Mutating an antibody Fv against a bacterial nucleotidyltransferase

Target nucleotidyltransferase: MTDTIRNKKQIIELLKQNDQKIKSFGVSKIGLFGSFVKNIQNKNSDIDLIVEFEEGEKSYSKFINLAFFLEELLGRKVDLLTDKSLSPHLGHYILNETEYVPL

Starting Fv, numbered sequentially along each chain: VH: EVQLVQSGRGLVRPGGSLRLSCAASGFTFSEVFMSWVRQGPGMGLEWVSTISNDGSRTYYVDSVKGRFTISRDNSKDTLFLHMTSLRAEDTAVYYCAKMDYIDFGGHPYASWGQGTLVTVSS VL: DIVMTQSPSTLSASVGDRVTITCRASQSVIFLLAWYQQKPGKAPKLLMYKASTLHTGVPSRFSGSGSGTEFTLTISSLQTDDFATYYCQKEHFTYGTFGPGTKVEIK

Predicted complex (target, then binder):
Amino acid sequence: MTDTIRNKKQIIELLKQNDQKIKSFGVSKIGLFGSFVKNIQNKNSDIDLIVEFEEGEKSYSKFINLAFFLEELLGRKVDLLTDKSLSPHLGHYILNETEYVPL
Amino acid sequence: EVQLVQSGRGLVRPGGSLRLSCAASGFTFSEVFMSWVRQGPGMGLEWVSTISNDGSRTYYVDSVKGRFTISRDNSKDTLFLHMTSLRAEDTAVYYCAKMDYIDFGGHPYASWGQGTLVTVSS
Amino acid sequence: DIVMTQSPSTLSASVGDRVTITCRASQSVIFLLAWYQQKPGKAPKLLMYKASTLHTGVPSRFSGSGSGTEFTLTISSLQTDDFATYYCQKEHFTYGTFGPGTKVEIK
Repeated sequence: MTDTIRNKKQIIELLKQNDQKIKSFGVSKIGLFGSFVKNIQNKNSDIDLIVEFEEGEKSYSKFINLAFFLEELLGRKVDLLTDKSLSPHLGHYILNETEYVPL
Repeated sequence: EVQLVQSGRGLVRPGGSLRLSCAASGFTFSEVFMSWVRQGPGMGLEWVSTISNDGSRTYYVDSVKGRFTISRDNSKDTLFLHMTSLRAEDTAVYYCAKMDYIDFGGHPYASWGQGTLVTVSS
Repeated sequence: DIVMTQSPSTLSASVGDRVTITCRASQSVIFLLAWYQQKPGKAPKLLMYKASTLHTGVPSRFSGSGSGTEFTLTISSLQTDDFATYYCQKEHFTYGTFGPGTKVEIK
């Protein structure tokens, strides 16, 4: 597998192009944070994503299948978080740097 | 109560084959991902392989690709690791482990089998 | 691939000591880090996940901190039951990259 994704613009573009598929997992919001948002990523960097699910749509199966889809789409390993999985101490830092993609 | 009960020890010559099993109970086996993690003598833990809940996706550490096959039989709640072309460096205790999704951001191994010693020697 | 390192590799301490073990990742893992305790001849036991969330039944003398690339496991007052090797692990839904371990020996 080649690592064709090099920057956040490429990630955002792919997510926008696949917005209907992403919504089909019950996702209301998807955001990018971490090294790609800070422009400090390298060839080995994982892509850090956070999602919010529509009320009543969250399930483990949807979460895991979304994670697989995102790794296949982006060609890199993905660390996928939900808004509800954030630790109290780190959550605001992550949310403050997150760049959300319009779905 | 979650239980993972593994097959007994194996002694194999280099180039040989062995199939490990891990019988699961106390949870809905078909809904969870399972992994094999090994530990060589005096060594640390090494992830070996992961299989998705329905078996449609499998992942391997590079050193075992093409030689090891992870599989599952969800009708019997059993996980397998089929090992071929075994080498001395494959000598280890092999653990099956249940991936827990305690929070949808973390994926720790909260449940482990008792371990199966695999010795590869002439 | 992410490389995990731990320091020290071996640590000797007395009952009652405060013990700190460090885990470093070659790139940020955010807070997706688990700690395991393993005693000789036994399977690993989960201590905590998401860097600082204590697993059910683990004594409160264990705590975790850190984010990004550097994490610590602290035992506030070492007990005889705490003799073991401790592993950190990058959490992921397909693989689990482990650190090399830190052996804690009781004087």

All structures and binding effects described here are predicted by computation, and none has been measured.

1. What does VH Y101H, in CDR-H3, do to the starting design? Prediction: The calculation favors it, and this mutant becomes the parent. The tyrosine packs against target Y60, whereas the smaller histidine has no steady partner in this model. VL T94 also loses its contact with target F68. These losses do not explain the gain.

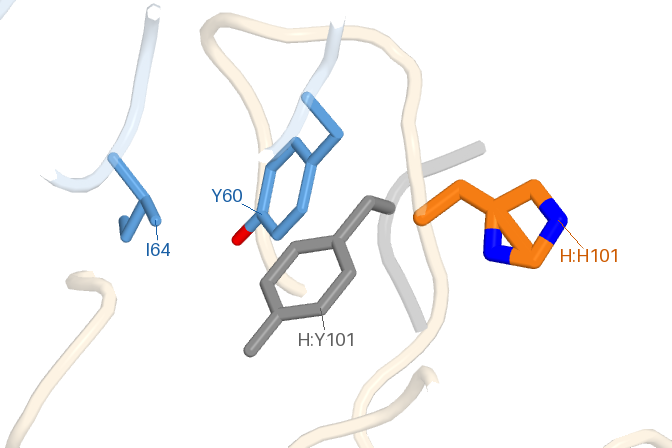
VH Y101H near target Y60 and I64, with the old side chain gray, the new one orange and target residues blue. Each close-up shows one of several predicted models, with close polar atoms joined by dashes; the text goes by what most predictions agree on, which may be fewer bonds.

2. How does the parent respond to VH F104L in CDR-H3 together with VL F31H in CDR-L1? Prediction: The mutant ranks lower and is set aside. VH L104 keeps target K58, Y60 and F63 but loses S59. VL H31 keeps target L81 and L90 and hydrogen-bonds to the S85 backbone, but gives up L86, S87 and I94. A polar ring probably suits that hydrophobic patch poorly, though either mutation could be responsible.

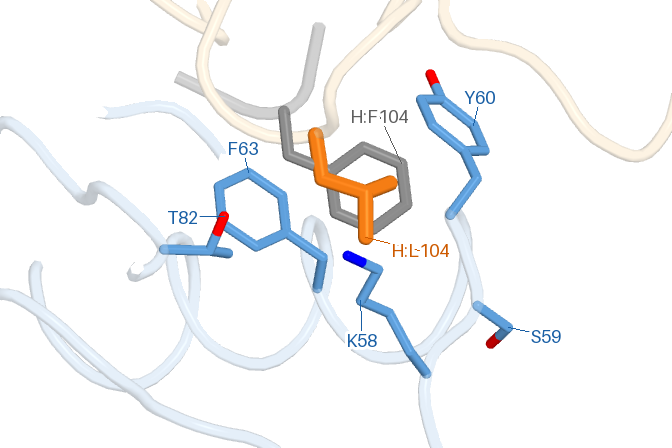
VH F104L beside target K58, S59, Y60, F63 and T82.

3. What is the effect of VH S52Y in CDR-H2? Prediction: It is harmful in the calculation, so the serine stays. The serine has no steady target contact, while the tyrosine packs against target F68, and VL D1 gains a salt bridge to target K77. Both look useful, so the contacts leave the decline unexplained.

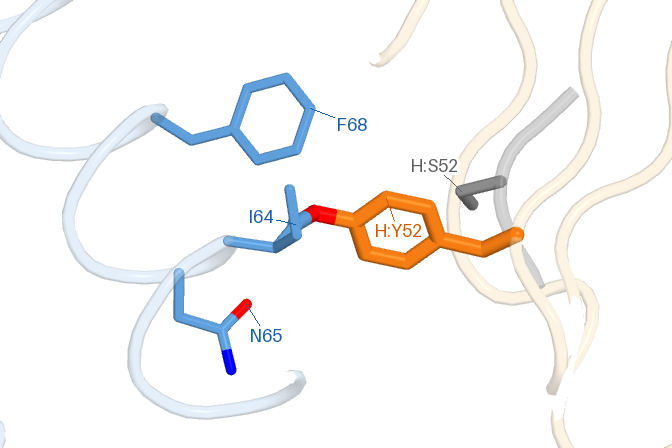
VH S52Y with target I64, N65 and F68.

4. How does VH D103Y, in CDR-H3, compare with the parent? Prediction: It ranks about level and is not adopted. Aspartate and tyrosine alike only graze target S85, so the ring finds little to pack against. Nearby, VH F104 gains a backbone hydrogen bond to target S85, with no evident net benefit.

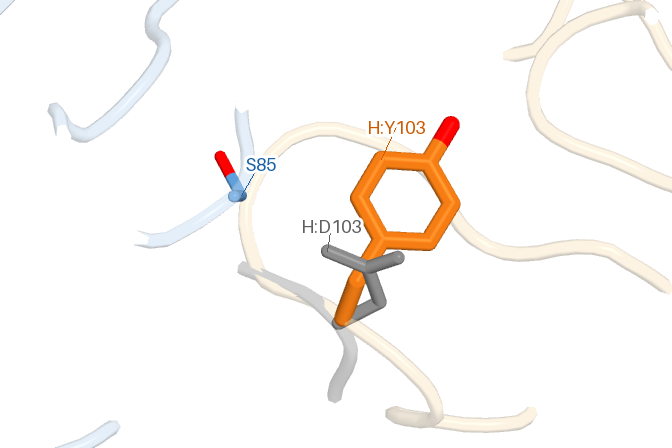
VH D103Y next to target S85.

5. What happens with VL F93I in CDR-L3? Prediction: The mutant is a poorer predicted binder, and the parent stands. The phenylalanine lies across I64, A67, F68 and E71 on a target helix, while isoleucine reaches only A67 and F68. It is still hydrophobic, but seems too short to cover the surface that the flat ring spans.

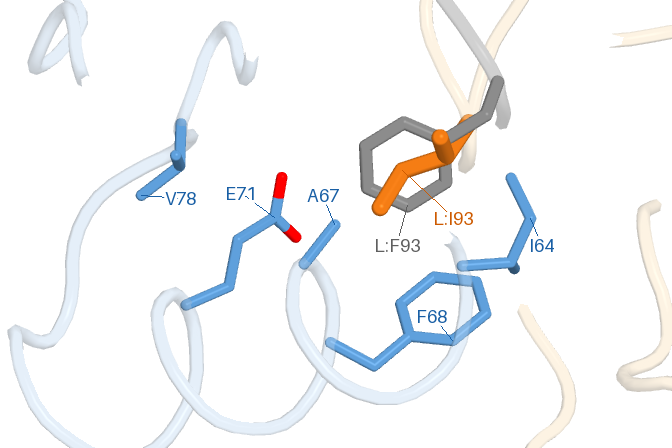
VL F93I against target I64, A67, F68, E71 and V78.

6. How does VL Y95S, in CDR-L3, fare? Prediction: It is predicted to be harmless but no help, and the parent is unchanged. The tyrosine packs along target K77, whereas serine hydrogen-bonds to it, and VL H92 now packs against that lysine. The exchange appears roughly even, as lysine offers both a nonpolar stem and a charged tip.

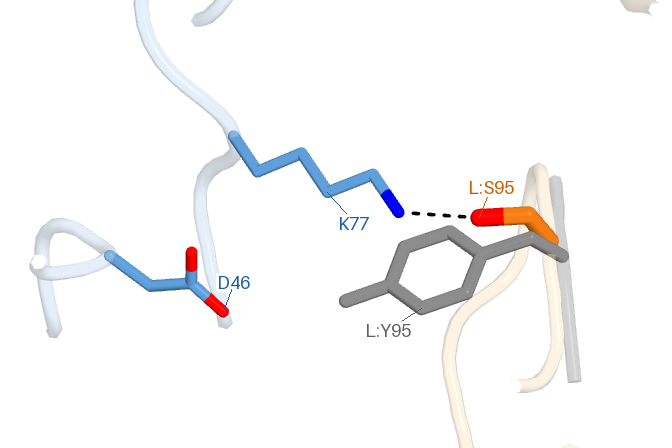
VL Y95S near target D46 and K77.

7. What follows from pairing VL F31W in CDR-L1 with VL F93T in CDR-L3? Prediction: The pair is strongly disfavored by the calculation and is dropped. VL W31 retains the phenylalanine's contacts with target L81, L86, S87, L90 and I94. VL T93 holds only target I64, losing A67, F68 and E71. This points toward the threonine, in line with mutant 5, but a cost from the bulkier tryptophan cannot be excluded.

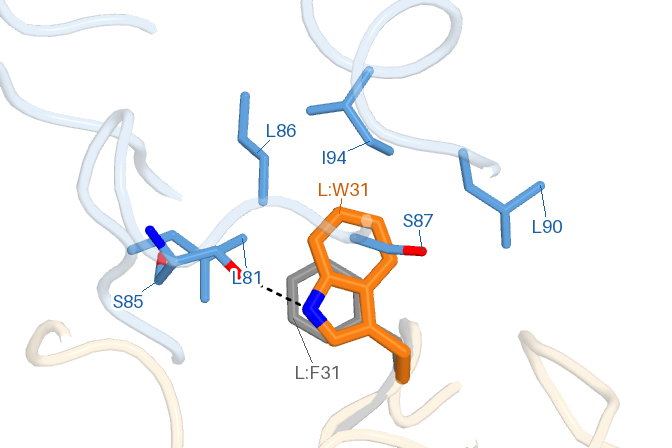
VL F31W among target L81, S85, L86, S87, L90 and I94.

8. What does VL E91Q do in CDR-L3? Prediction: The ranking hardly moves, so the glutamate remains. Either side chain just brushes target D79. Removing a negative charge near an aspartate might relieve repulsion, but the contact is probably too marginal to matter.

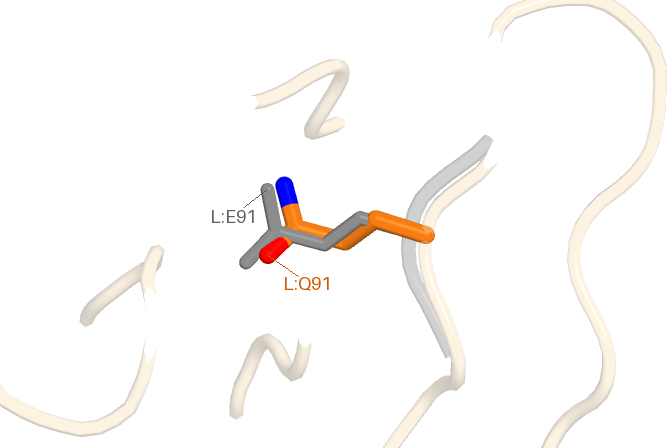
VL E91Q, with no target residue close enough to be drawn.

9. Where does VL F93Y rank? Prediction: It comes out about even with the parent, which is retained. Tyrosine preserves the packing against target I64, A67, F68 and E71, and adds hydrogen bonds to E71 and the V78 backbone. Meanwhile, VL H92 loses its own bond to target E71, which may offset the gain. Keeping the aromatic ring appears to matter more than adding the hydroxyl.

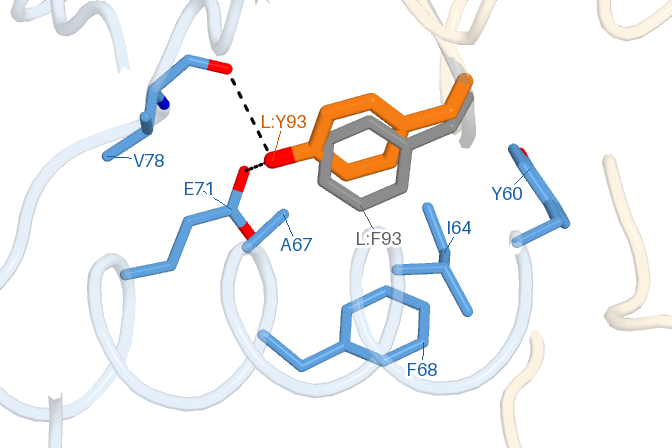
VL F93Y with target Y60, I64, A67, F68, E71 and V78.

10. What is the result of VH N53P in CDR-H2 plus VH Y109L in CDR-H3? Prediction: This mutant is superior by the score, and both mutations are carried into the new parent. Neither position contacts the target steadily, before or after. VL Q27 gains packing against target N44 and loses a hydrogen bond to the D46 backbone. An indirect effect on loop shape is possible, since proline restricts the backbone, but the contacts give no clear explanation and neither mutation can be credited alone.

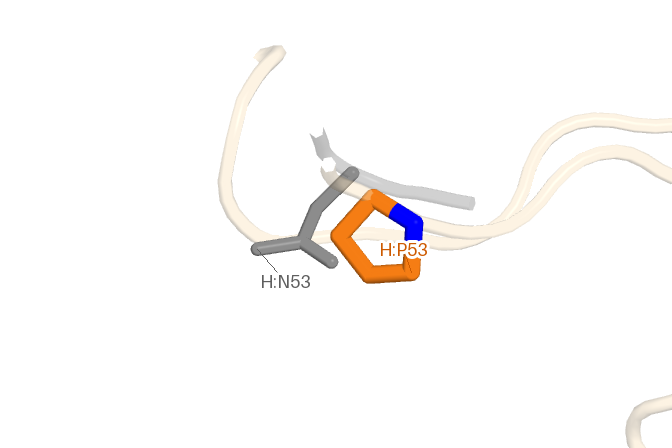
VH N53P, with no target residue near enough to be shown.

11. How does this parent take VL F93V? Prediction: The mutant ranks lower and is discarded. Valine touches only target I64, giving up the ring's contacts with A67, F68 and E71. Like isoleucine and threonine, it is short and branched near the backbone, and it probably leaves too much of the target helix uncovered.

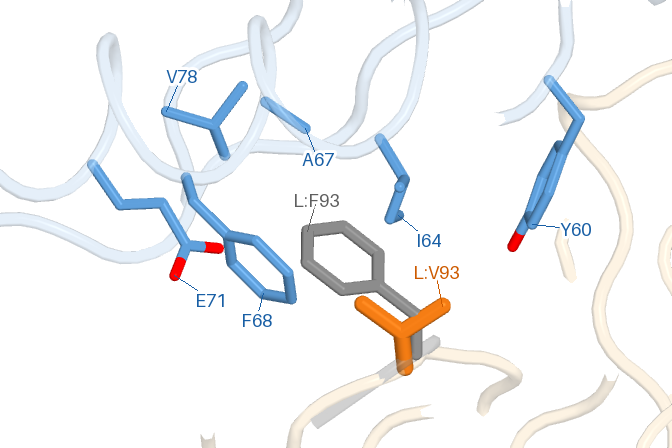
VL F93V facing target Y60, I64, A67, F68, E71 and V78.

12. What does VH S52Y do in the current parent? Prediction: The calculation disfavors it here too, and the serine is kept. Serine lightly touches target F68, while tyrosine now packs against target I64. VH F33 loses target F68, and VL F93 loses target F68 and E71. The large ring may crowd these neighbors, although mutant 3 ranks lower without such losses.

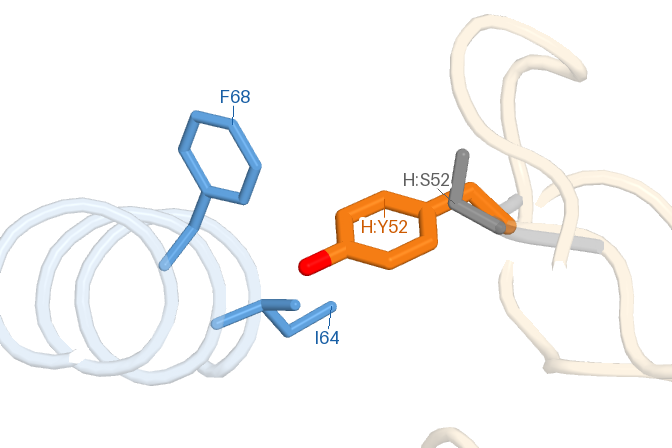
VH S52Y beside target I64 and F68.

13. How do VH F104Q in CDR-H3 and VL H92Y in CDR-L3 perform together? Prediction: The mutant is a far poorer predicted binder, and neither mutation is kept. VH Q104 abandons target K58, S59, Y60 and F63 and merely skims S85. VL Y92 preserves the histidine's hydrogen bonds to target E71 and the V78 backbone, and packs against K77, while VL T94 loses its bond to that lysine. The missing VH ring is the likelier cause, but the pairing prevents a firm assignment.

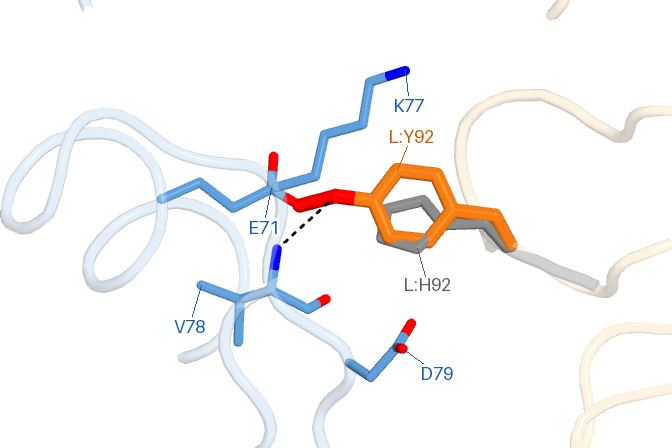
VL H92Y with target E71, K77, V78 and D79.

14. What comes of VH E31D in CDR-H1? Prediction: It is neutral by the score and is not carried forward. Glutamate makes only glancing contact with target Y60, and the shorter aspartate has no steady contact. With the charge preserved, little seems to be at stake at this edge of the interface.

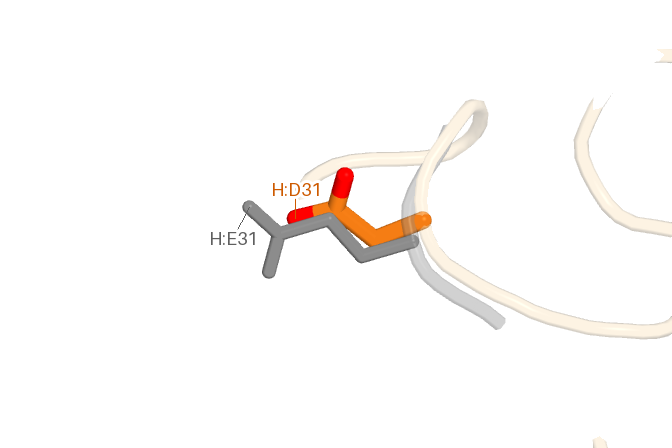
VH E31D, with no target residue within drawing range.

15. How is VH D103Q rated? Prediction: It is inferior by the score, so the aspartate stays. In this parent, VH D103 packs against target S85 and forms a backbone hydrogen bond with it. Glutamine only brushes target K58, T82, K84 and S85, and VH H107 loses its hydrogen bond to target Y60. The loop may be seated less well. Loss of charge alone is a doubtful explanation, because uncharged tyrosine is tolerated in the earlier parent.

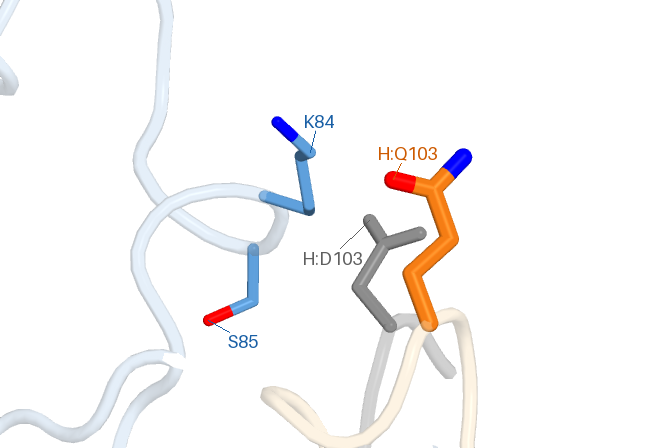
VH D103Q near target K84 and S85.

16. What does VH G105L do in CDR-H3? Prediction: It is predicted to be harmful and is left out. The glycine makes a backbone hydrogen bond with target S85, which leucine replaces with packing against L81 and S85. VL K50 also loses its bond to the target S85 backbone, and VL F31 loses target I94. A bulky side chain here seems to disturb more than it adds.

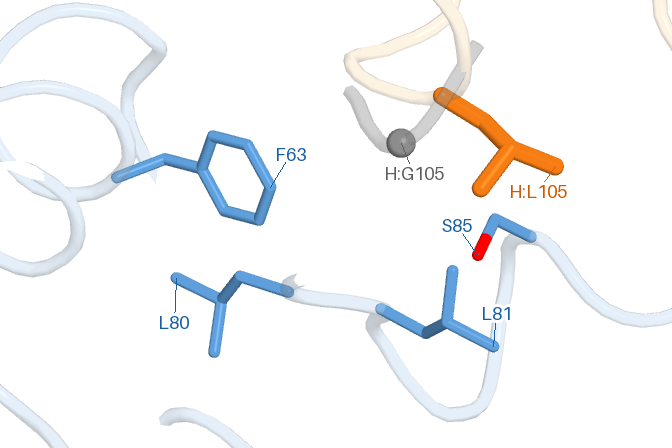
VH G105L among target F63, L80, L81 and S85.

17. How does VH F104A compare with the parent? Prediction: It ranks lower, and the phenylalanine is retained. Alanine keeps target F63 but cannot reach K58, S59 or Y60. Because this mutation is made alone, it supports the inference from mutants 2 and 13 that a large ring suits this part of the target.

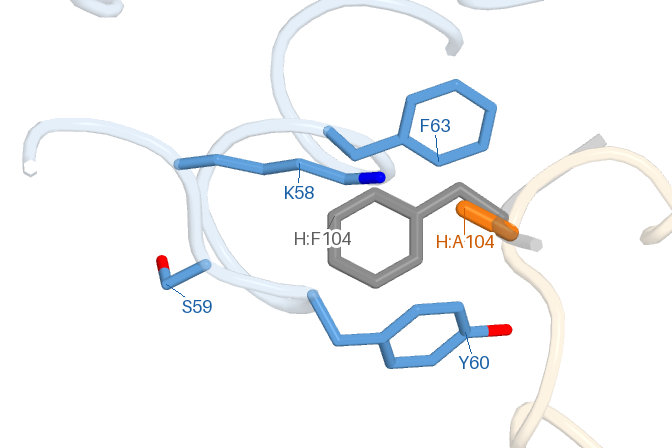
VH F104A beside target K58, S59, Y60 and F63.

18. What is the outcome of VH G106I in CDR-H3? Prediction: The mutant is a better predicted binder and becomes the parent. Glycine has no steady target contact, whereas isoleucine packs against target S85. That added packing may outweigh the contacts lost between VL I30 and target D79 and between VL L32 and target L81. Unlike the neighboring glycine, this one has no hydrogen bond with the target to give up.

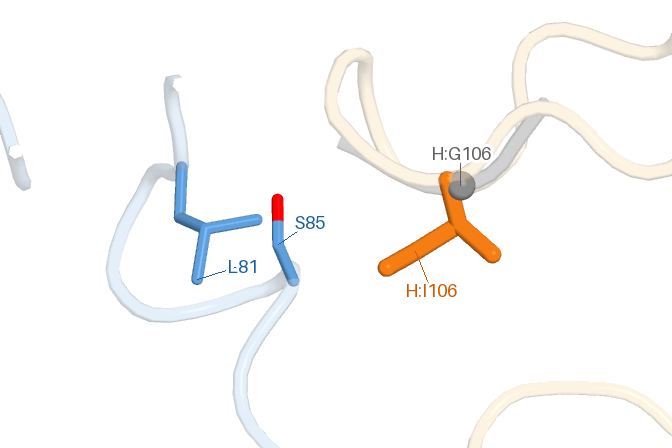
VH G106I next to target L81 and S85.

Mutant 18 is the best design overall. It carries VH N53P, Y101H, G106I and Y109L, ranks far above the starting design, and has a confidently predicted interface.

Final Fv: VH: EVQLVQSGRGLVRPGGSLRLSCAASGFTFSEVFMSWVRQGPGMGLEWVSTISPDGSRTYYVDSVKGRFTISRDNSKDTLFLHMTSLRAEDTAVYYCAKMDHIDFGIHPLASWGQGTLVTVSS VL: DIVMTQSPSTLSASVGDRVTITCRASQSVIFLLAWYQQKPGKAPKLLMYKASTLHTGVPSRFSGSGSGTEFTLTISSLQTDDFATYYCQKEHFTYGTFGPGTKVEIK

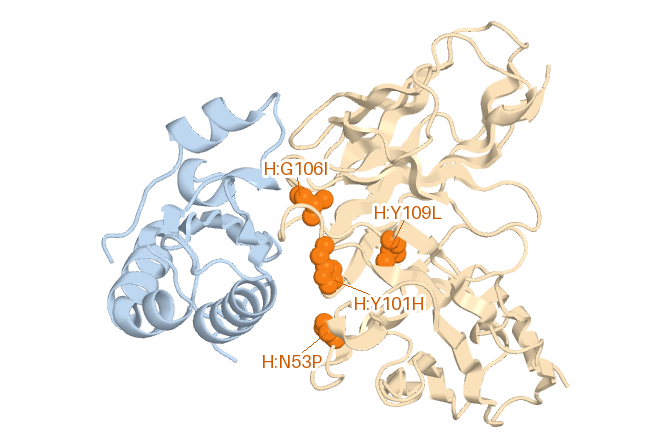
The final complex, with the target pale blue, the binder pale orange and side chains that differ from the start as orange spheres.

The predictions favor a binder that covers the target's nonpolar surfaces with aromatic rings. VL 93 does best with phenylalanine or tyrosine across target I64, A67, F68 and E71, and VH 104 with phenylalanine against target K58, S59, Y60 and F63. VL F31 covers the patch of target L81, L86, L90 and I94, though its replacements are tested only in pairs. In the final model, VH F33 adds packing against target Y60, I64 and F68.

Around target S85, the calculation favors keeping the backbone hydrogen bonds of VH D103 and G105 and placing isoleucine at VH 106. It also prefers histidine to tyrosine at VH 101, which packs against target Y60 in the final model, and favors the pair VH P53 and L109 for reasons that remain unclear. Modelled polar contacts complete the interface, including salt bridges from VL K90 to target D46 and D79 and hydrogen bonds from VL H92 to target E71 and the V78 backbone. The substitutions tried at VH 31, VL 91 and VL 95 make little difference.

The predictions argue against smaller, nonaromatic side chains at VL 93 and VH 104, added bulk at VH 52 and VH 105, and glutamine at VH 103. A new contact is not enough by itself to improve predicted binding, particularly when neighboring residues lose theirs.